The target is translation initiation factor 5A from Archaea, possibly a single domain of it.

Target sequence: MKQQVEVKELKEGKYVLADDEPCVIKSIQKSKPGKHGSAKARIEAIGIFDGQKRSIISSVSAKTYVPIVERKSAQVLSISSNIAQLMDMETYTTFELTIPEDYKDRVTEGKDITYIEAMGKMKIDLR

Starting nanobody binder, numbered sequentially along the chain: DVQLQASGGGSVQAGGSLRLSCVASQNISSLILIGWYRQVPGSQRERVALIVKSKLVYAGSVEGRFTISRDNAKNSIYLQMNNLKPEDSAVYYCRATRGGDYWGQGTQVTVSS

Predicted starting complex, target first:
Amino acid sequence: MKQQVEVKELKEGKYVLADDEPCVIKSIQKSKPGKHGSAKARIEAIGIFDGQKRSIISSVSAKTYVPIVERKSAQVLSISSNIAQLMDMETYTTFELTIPEDYKDRVTEGKDITYIEAMGKMKIDLR
Amino acid sequence: DVQLQASGGGSVQAGGSLRLSCVASQNISSLILIGWYRQVPGSQRERVALIVKSKLVYAGSVEGRFTISRDNAKNSIYLQMNNLKPEDSAVYYCRATRGGDYWGQGTQVTVSS
């Protein structure tokens, strides 16, 4: 799911779609590039799922999209290497996600974990 | 590895009862998920009943009619199916997880009208 907003509504720490990828906004710099130009925003963002930097330059009055980001609970059913088999605790469907290296000691069989879902992508997120 | 052997399927008239059994090759007291799923040919397996963290979870279509249980001393899990309907006809599979994801071979349940 995604939602249309104006660029001027975006704020640091919130989400935006950049090239259809869900991102966290790291900074917004506004400028007026000349006496007769319209106000522009330069948005620096990092992909939620791929960690890659992205930039958007757009008029502050332009339309853009923000993703609907959901935080969900799952139980760890099994672990093989760095992959966890999970069960969503609302739907009881099962699926696999990679265990981020920085969470490996915190993701153990039988524990509940949090994962995020946006635009059909998912990852374990224990914040 | 855990091996699971399902049994107890058969043919029954609508309104009847069956009890499915699934015997595990190892101690089941430490399993994280124990459950029953069913599959009609051409469809995905669907959840019927689970035991997860001591919580019992049933599909809405079987709630009140089916009861999942286990007997740790016999390394067995059961599905008591009462008031069976033709739409309950399927192959029933038991499932267990601990260190891996294990499925039984299935047992056919056929409910005639």
């Amino acid at each position: 799911m995604k939602q249309q907003v104006e660029v001027k509504e975006l704020k640091e720490g919130k989400y935006v779609l950049a090239d259809d990828e869900p991102c966290v906004i790291k900074s917004i710099q506004k400028s007026k590039p000349g006496k007769h130009g319209s106000a522009k925003a330069r948005i620096e963002a990092i992909g939620i799922f791929d960690g890659q930097k992205r930039s958007i330059i757009s008029s502050v009055s332009a339309k853009t999209y923000v993703p609907i980001v959901e935080r969900k609970s799952a139980q760890v059913l099994s672990i093989s290497s760095n992959i966890a088999q999970l069960m969503d605790m609302e739907t009881y469907t099962t699926f696999e996600l990679t265990i981020p290296e920085d969470y490996k000691d915190r993701v153990t069989e039988g524990k509940d974990i949090t994962y995020i879902e946006a635009m059909g992508k998912m990852k374990i997120d224990l914040r | 590895d855990v091996q699971l052997q399902a049994s107890g399927g058969g043919s029954v008239q609508a309104g009847g009862s069956l009890r499915l059994s699934c015997v595990a090759s190892q101690n089941i007291s430490s399993l994280i998920l124990i459950g029953w799923y069913r599959q009609v040919p051409g469809s995905q397996r669907e959840r019927v009943a689970l035991i997860v963290k001591s919580k019992l979870v049933y599909a809405g279509s079987v709630e009140g009619r089916f009861t999942i249980s286990r007997d740790n001393a016999k390394n067995s899990i059961y599905l008591q199916m009462n008031n069976l309907k033709p739409e309950d006809s399927a192959v029933y599979y038991c499932r267990a997880t601990r260190g891996g994801d294990y499925w039984g071979q299935g047992t056919q349940v056929t409910v005639s009208s």

All structures and outcomes described here are computed predictions, not laboratory measurements.

## Mutant 1: G99Q

The binder's Gly99, in CDR3, hydrogen-bonds through its backbone to the target's Glu109. Is G99Q a predicted downgrade from the starting nanobody, our first working design?

Result: Yes, a downgrade. The model cannot place the mutant reliably on the target. The original bond needs no side chain, so the contacts leave the loss unexplained.

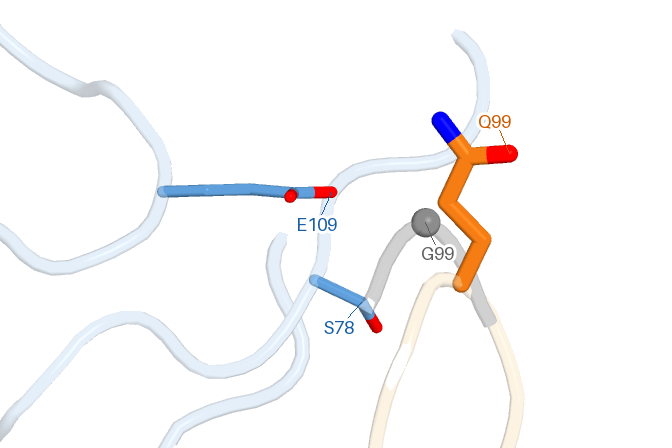
G99Q near the target's Ser78 and Glu109, with the old side chain gray, the new one orange and target residues blue. Dashes in these pictures mark polar contacts in a single prediction; the text goes by what most predictions agree on, which may be fewer bonds.

## Mutant 2: I32K, L33F, V57I, T97Y

In the binder's CDR1, Ile32 rests against the target's Leu77, Glu109 and Gly110, and Leu33 against Leu77 and Met87. The binder's Val57 (CDR2) meets the target's Tyr92, and its Thr97 (CDR3) meets Leu77. Should we prioritize I32K, L33F, V57I and T97Y together?

Result: No; predicted binding falls, and no dependable pose emerges. Added charge and bulk may disturb the nonpolar patch around the target's Leu77, but no single replacement can be blamed.

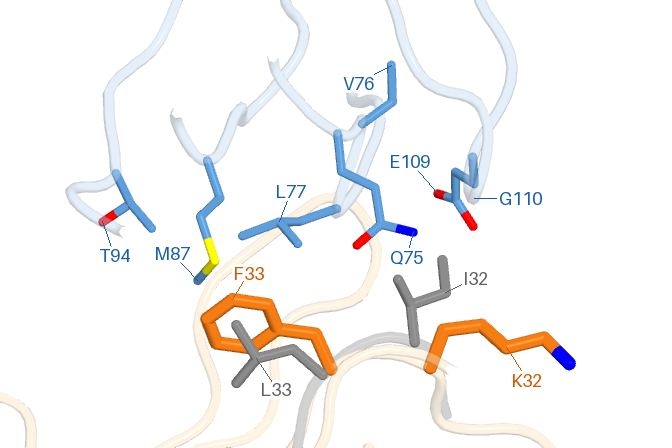
L33F and I32K laid onto the earlier pose, near target residues including Leu77, Met87 and Glu109.

## Mutant 3: L33Y

The binder's Leu33 lies across two hydrophobic target side chains, Leu77 and Met87. Is binding predicted to be better with L33Y?

Result: No, far worse. The mutant's placement is uncertain. A rigid ring with a polar hydroxyl may fit this greasy spot less well than leucine.

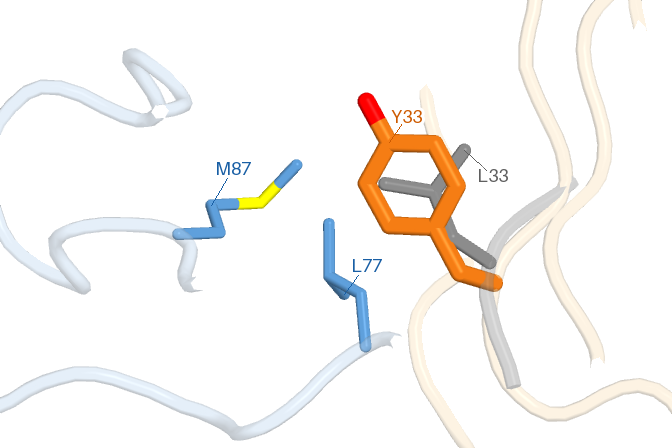
L33Y laid onto the earlier pose, beside the target's Leu77 and Met87.

## Mutant 4: L50M

The binder's Leu50, in CDR2, leans on the target's Met87. Might L50M be expected to bind more poorly?

Result: Yes, much poorer binding is expected, with no trustworthy pose. Both side chains are hydrophobic, so leucine's branched shape may matter, whether against the target or within the nanobody.

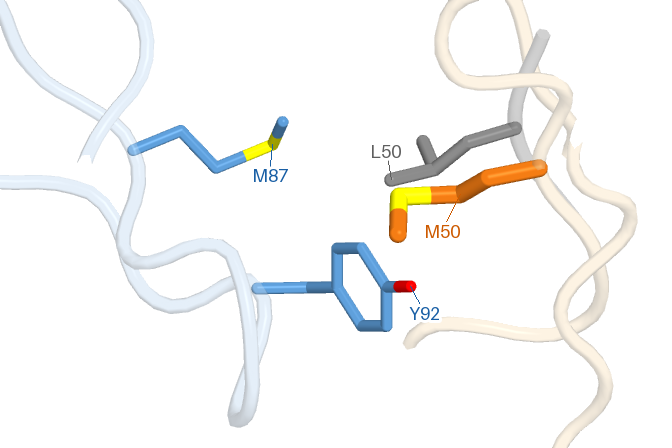
L50M near the target's Met87 and Tyr92.

## Mutant 5: L33I, L50F, R98T, G100D

The binder's Leu33 and Leu50 both touch the target's Met87, and Leu33 also reaches Leu77. In CDR3, Arg98 only grazes the target's Glu109, and Gly100 its Ser78. Is the combination of L33I, L50F, R98T and G100D a predicted downgrade?

Result: Yes, a large one. The model finds no convincing arrangement. The mutant reshapes the hydrophobic contacts and makes CDR3 more negative, and these effects cannot be separated.

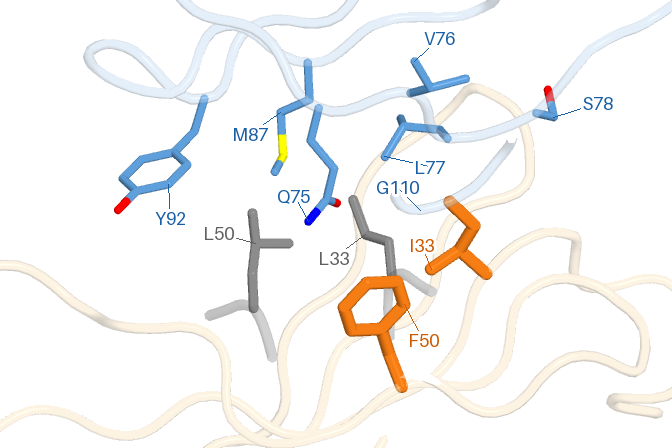
L33I and L50F near target residues including Leu77, Met87 and Tyr92.

## Mutant 6: L33A

L33A trims the binder's Leu33, which touches the target's Leu77 and Met87, to a methyl group. Should we prioritize it?

Result: No; predicted binding falls sharply, and the pose is unreliable. Alanine is probably too short to fill the space. With tyrosine also faring badly, the position seems to need a close fit.

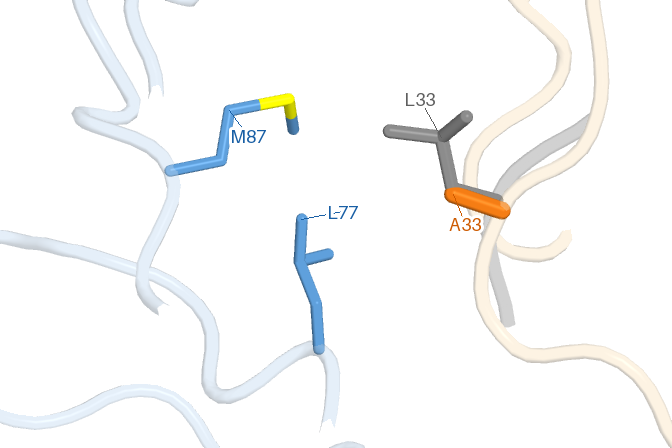
L33A beside the target's Leu77 and Met87.

## Mutant 7: D101Y

The binder's Asp101, in CDR3, sits against the target's Gln85 and hydrogen-bonds to it. Does the model predict better binding with D101Y?

Result: No, worse. No well-supported pose results. A large ring may be a poor substitute for a compact carboxylate beside a polar target side chain.

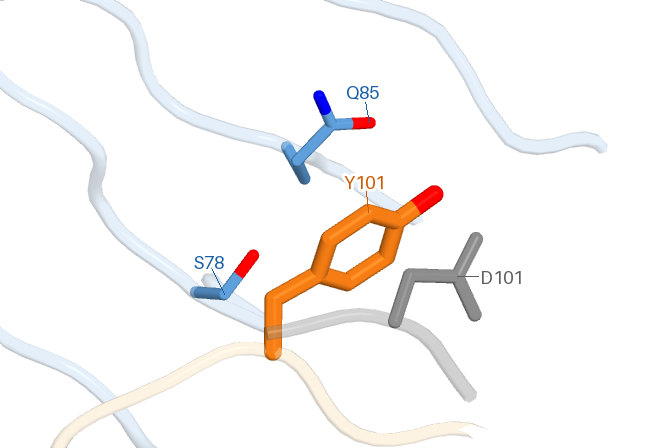
D101Y near the target's Ser78 and Gln85.

## Mutant 8: K53N

The binder's Lys53, in CDR2, lies along the target's Gln75 and forms a salt bridge with Asp112. Might K53N be expected to bind more poorly?

Result: No; it is predicted to bind better, and it becomes the working design. Asn53 gives up the salt bridge but hydrogen-bonds to the target's Gln75 and the backbone of Gly110. The binder's Val52 also gains contact with Gln75. These short-range interactions may be worth more than a salt bridge at the end of a flexible lysine.

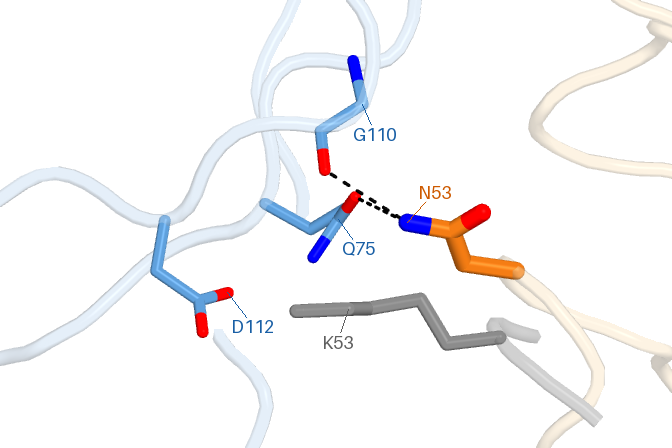
K53N among the target's Gln75, Gly110 and Asp112.

## Mutant 9: V52F

In the working design, CDR2's Val52 nestles against the target's Gln75 and Met89. Should V52F be considered a predicted downgrade?

Result: Yes, a severe one. The model cannot settle on a placement. Phenylalanine keeps the hydrophobic character but probably needs more room than this site offers.

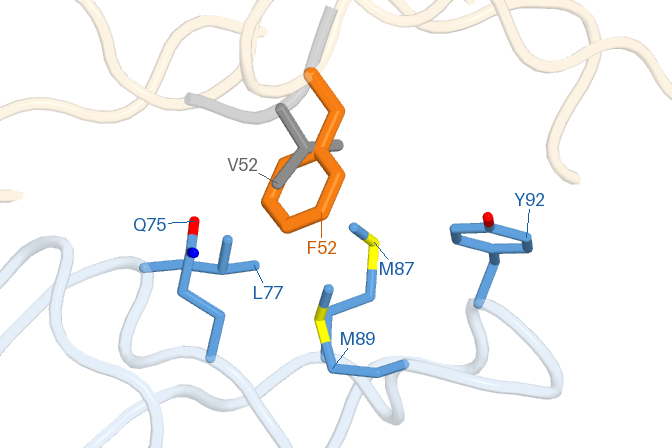
V52F near target residues including Gln75, Met87 and Met89.

## Mutant 10: L33F

The binder's Leu33 still contacts the target's Leu77 and Met87. Does L33F deserve priority among the binders to make?

Result: No; predicted binding falls. Phe33 keeps both partners, while the binder's Val52 trades the target's Met89 for Met87. The ring seems to be accommodated at the cost of a poorer fit nearby, though the contacts do not fully explain the drop.

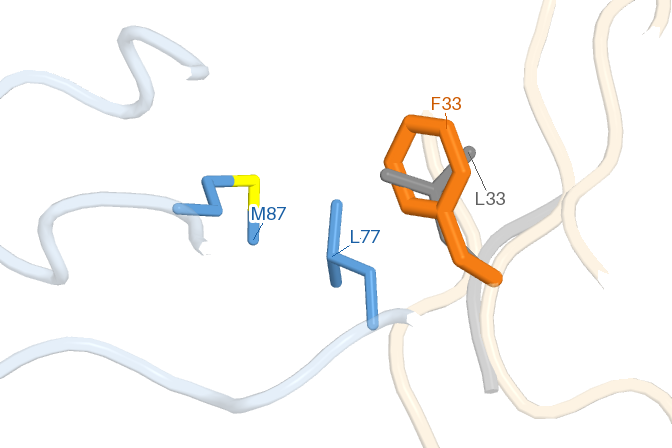
L33F against the target's Leu77 and Met87.

## Mutant 11: T97V

The binder's Thr97 touches the target's Leu77 and hydrogen-bonds to its backbone. T97V swaps the hydroxyl for a methyl group. Is binding predicted to improve?

Result: Yes, and the working design now carries K53N and T97V. Val97 contacts the target's Leu77 and Gln85. The binder's Ile32 gains contact with the target's Gln75, and its Val52 with Met87, while its Asp101 loses the hydrogen bond to Gln85. A nonpolar side chain of the same shape probably suits the Leu77 patch well enough to outweigh the lost hydrogen bonding.

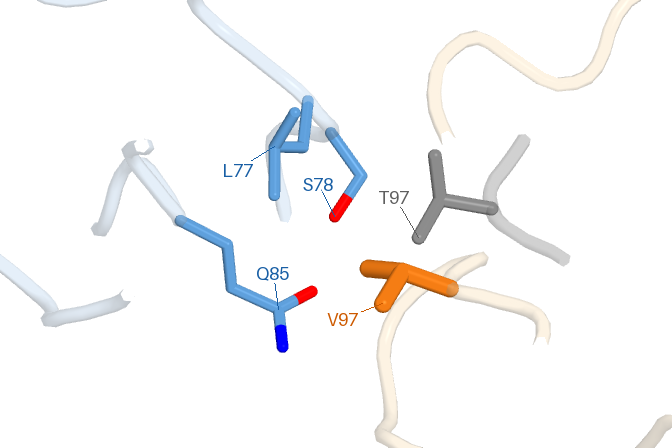
T97V near the target's Leu77, Ser78 and Gln85.

## Mutant 12: N53R

The binder's Asn53 rests on the target's Gln75 and hydrogen-bonds to it and to the Gly110 backbone. Would we expect N53R to bind more poorly?

Result: Yes, poorer binding is expected. Arg53 keeps the Gly110 bond and forms a salt bridge with the target's Asp112, but lets go of Gln75. Elsewhere the binder gains interactions with the target's Tyr92 and Gln85, while losing its Leu50 contact with Met87, its Val52 contact with Met89 and its Arg95 bond to Thr94. In this setting, the salt bridge apparently does not repay those losses.

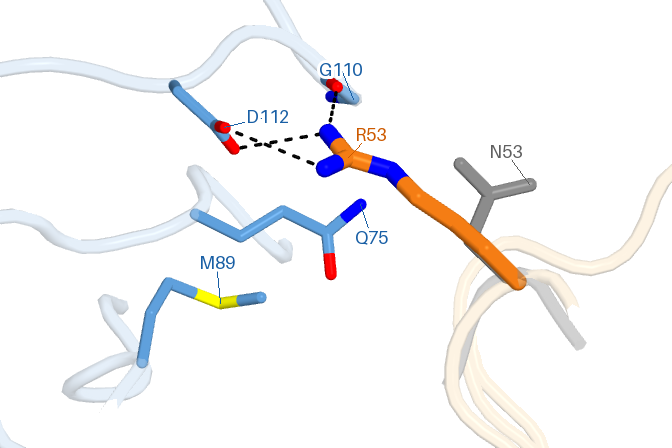
N53R near the target's Gln75, Met89, Gly110 and Asp112, with the old binder laid onto the new pose.

## Mutant 13: G99Q

In the present working design, the backbone of Gly99 hydrogen-bonds to the target's Ser78. Is G99Q a predicted downgrade here?

Result: No, essentially a lateral move, and the working design stays. Gln99 touches Ser78 without that bond, and the pose shifts. The binder's Leu33 and Leu50 reach the target's Tyr92, and its framework Arg47 bonds to the Glu90 backbone. Meanwhile, the binder's Ile32 leaves Glu109 and Gly110, and its Leu33 leaves Leu77. Gains and losses seem to cancel. The contrast with mutant 1 suggests that this replacement depends on its surroundings.

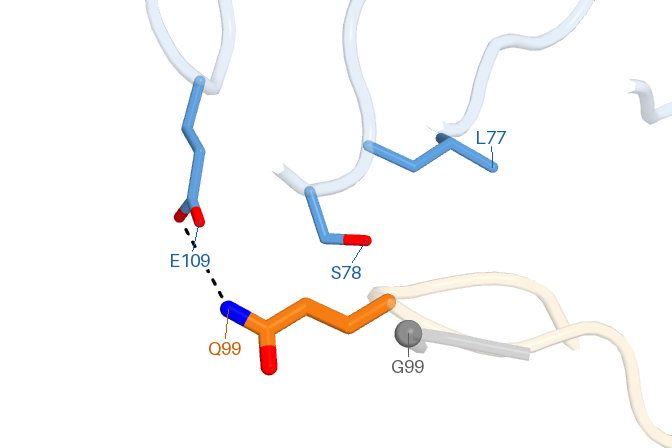
G99Q near the target's Leu77, Ser78 and Glu109, with the old binder laid onto the new pose.

## Mutant 14: L33I

L33I moves the branch point of the binder's Leu33, which lies on the target's Leu77 and Met87, closer to the backbone. Should we prioritize this mutant?

Result: No; predicted binding drops steeply, leaving no credible pose. Isoleucine matches leucine in size and greasiness, so shape is the likely issue.

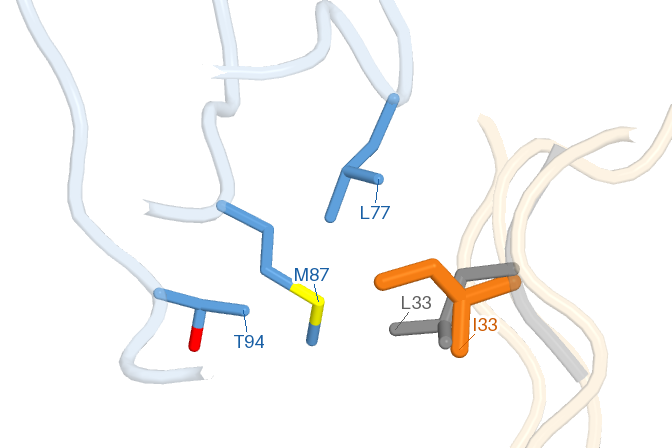
L33I laid onto the earlier pose, near the target's Leu77, Met87 and Thr94.

## Mutant 15: L50M, N53S, R95N, G99Y

The binder's Leu50 touches the target's Met87, and its Asn53 bonds to Gln75 and Gly110. In CDR3, Arg95 bonds to the target's Thr94, and the Gly99 backbone to Ser78. Is binding predicted to be better with L50M, N53S, R95N and G99Y?

Result: No, far worse. The mutant cannot be positioned with confidence. L50M fared badly alone and may contribute, but the accompanying changes at hydrogen-bonding positions could matter too.

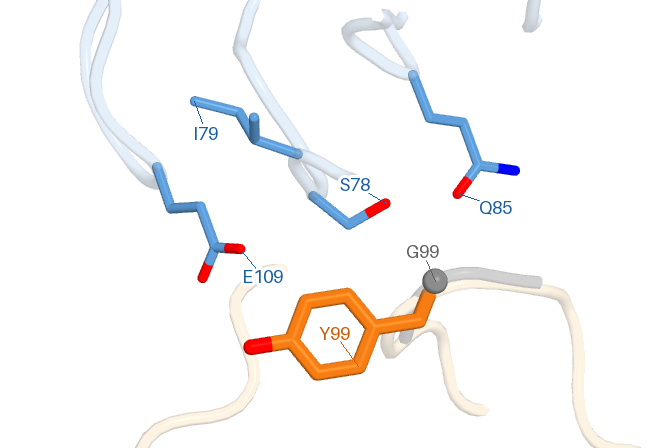
G99Y near the target's Ser78, Ile79, Gln85 and Glu109.

## Mutant 16: V52F

With T97V in place, the binder's Val52 touches the target's Gln75, Met87 and Met89. Might V52F be expected to bind more poorly in this setting?

Result: Yes, much poorer binding is expected, again without a reliable pose. The same outcome in two working designs strengthens the inference that the ring is too bulky here.

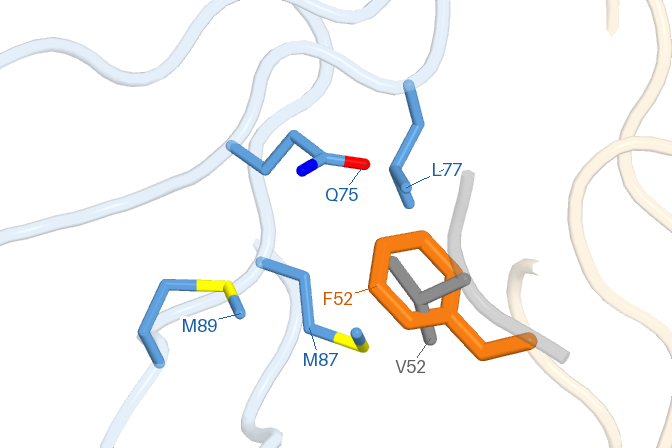
V52F among the target's Gln75, Leu77, Met87 and Met89.

## Mutant 17: I32Y, N53R, G99Q, G100R

The binder's Ile32 contacts the target's Gln75, Leu77, Glu109 and Gly110, and its Asn53 bonds to Gln75 and Gly110. In CDR3, the Gly99 backbone bonds to the target's Ser78, and Gly100 brushes Gln85. Is the combination of I32Y, N53R, G99Q and G100R a predicted downgrade?

Result: No, an upgrade, and all four replacements enter the working design. Tyr32 covers the target's Gln75, Leu77 and Gly110. Arg53 bonds to Gln75 and forms a salt bridge with Asp112. Gln99 keeps the backbone bond to Ser78, and Arg100 only skims Leu77.

The pose shifts: the binder's Leu33, Leu50 and Val52 gather on the target's Tyr92, with Leu33 leaving Leu77 and the other two leaving Met87. Neither N53R nor G99Q helped alone, and I32Y and G100R were never isolated, so the credit belongs to the set. The new pose may help by letting arginine hold Gln75 and Asp112 at once.

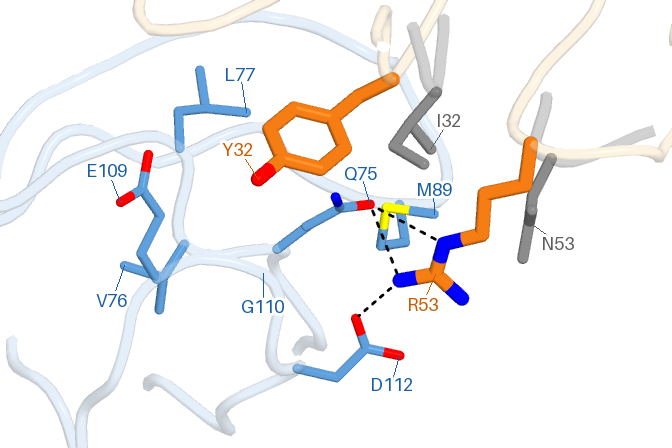
I32Y and N53R near target residues including Gln75, Leu77, Gly110 and Asp112, with the old binder laid onto the new pose.

## Mutant 18: D101V

The binder's Asp101 now lies against the target's Thr94 and hydrogen-bonds to it. Should D101V be a priority?

Result: No; predicted binding falls sharply, and the placement becomes doubtful. Valine's side chain cannot hydrogen-bond. Together with D101Y, this suggests that the position prefers a small polar group.

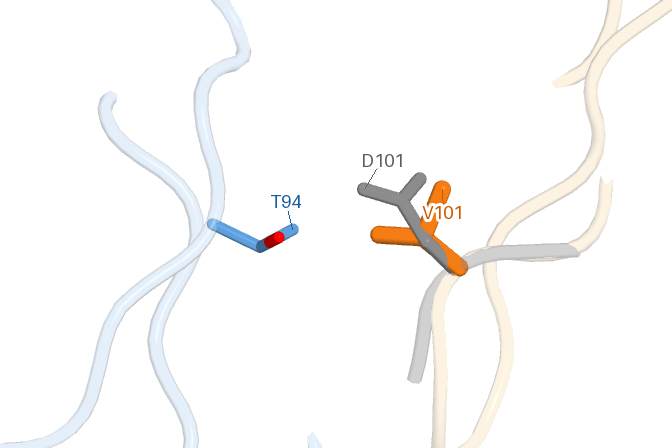
D101V laid onto the earlier pose, beside the target's Thr94.

## What this target wants from a binder

The best design is mutant 17, which differs from the start by I32Y, K53R, T97V, G99Q and G100R. It is predicted to bind far better than the starting nanobody, and its modelled interface is moderately confident.

Final sequence: DVQLQASGGGSVQAGGSLRLSCVASQNISSLYLIGWYRQVPGSQRERVALIVRSKLVYAGSVEGRFTISRDNAKNSIYLQMNNLKPEDSAVYYCRAVRQRDYWGQGTQVTVSS

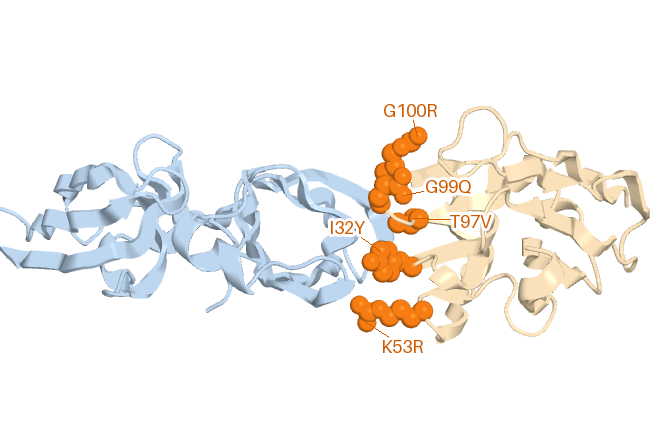
The whole final complex, with the target pale blue, the binder pale orange and side chains that differ from the start as orange spheres.

The predictions favor close-fitting nonpolar side chains over the target's Leu77, Met87 and Tyr92. The binder's Val97 covers Leu77 and Met87, its Leu33 spans Met87 and Tyr92, and its Leu50, Val52 and Val57 cluster on Tyr92. Tyrosine at binder position 32 extends the cover toward Gln75 and Gly110, though its support comes only from a combination.

Around this patch, the predictions favor polar partners. Binder position 53 does best when it hydrogen-bonds to the target's Gln75, with asparagine or, in the final combination, with an arginine that also reaches Asp112. In CDR3, Asp101 bonds to the target's Thr94, Arg95 to the Tyr92 backbone, and the backbone of residue 99 to Ser78.

In the binder, the predictions argue against replacing Leu33 with alanine, isoleucine or an aromatic residue, against methionine at 50 and phenylalanine at 52, and against valine or tyrosine at 101. They also argue against trading the hold on the target's Gln75 for a salt bridge alone.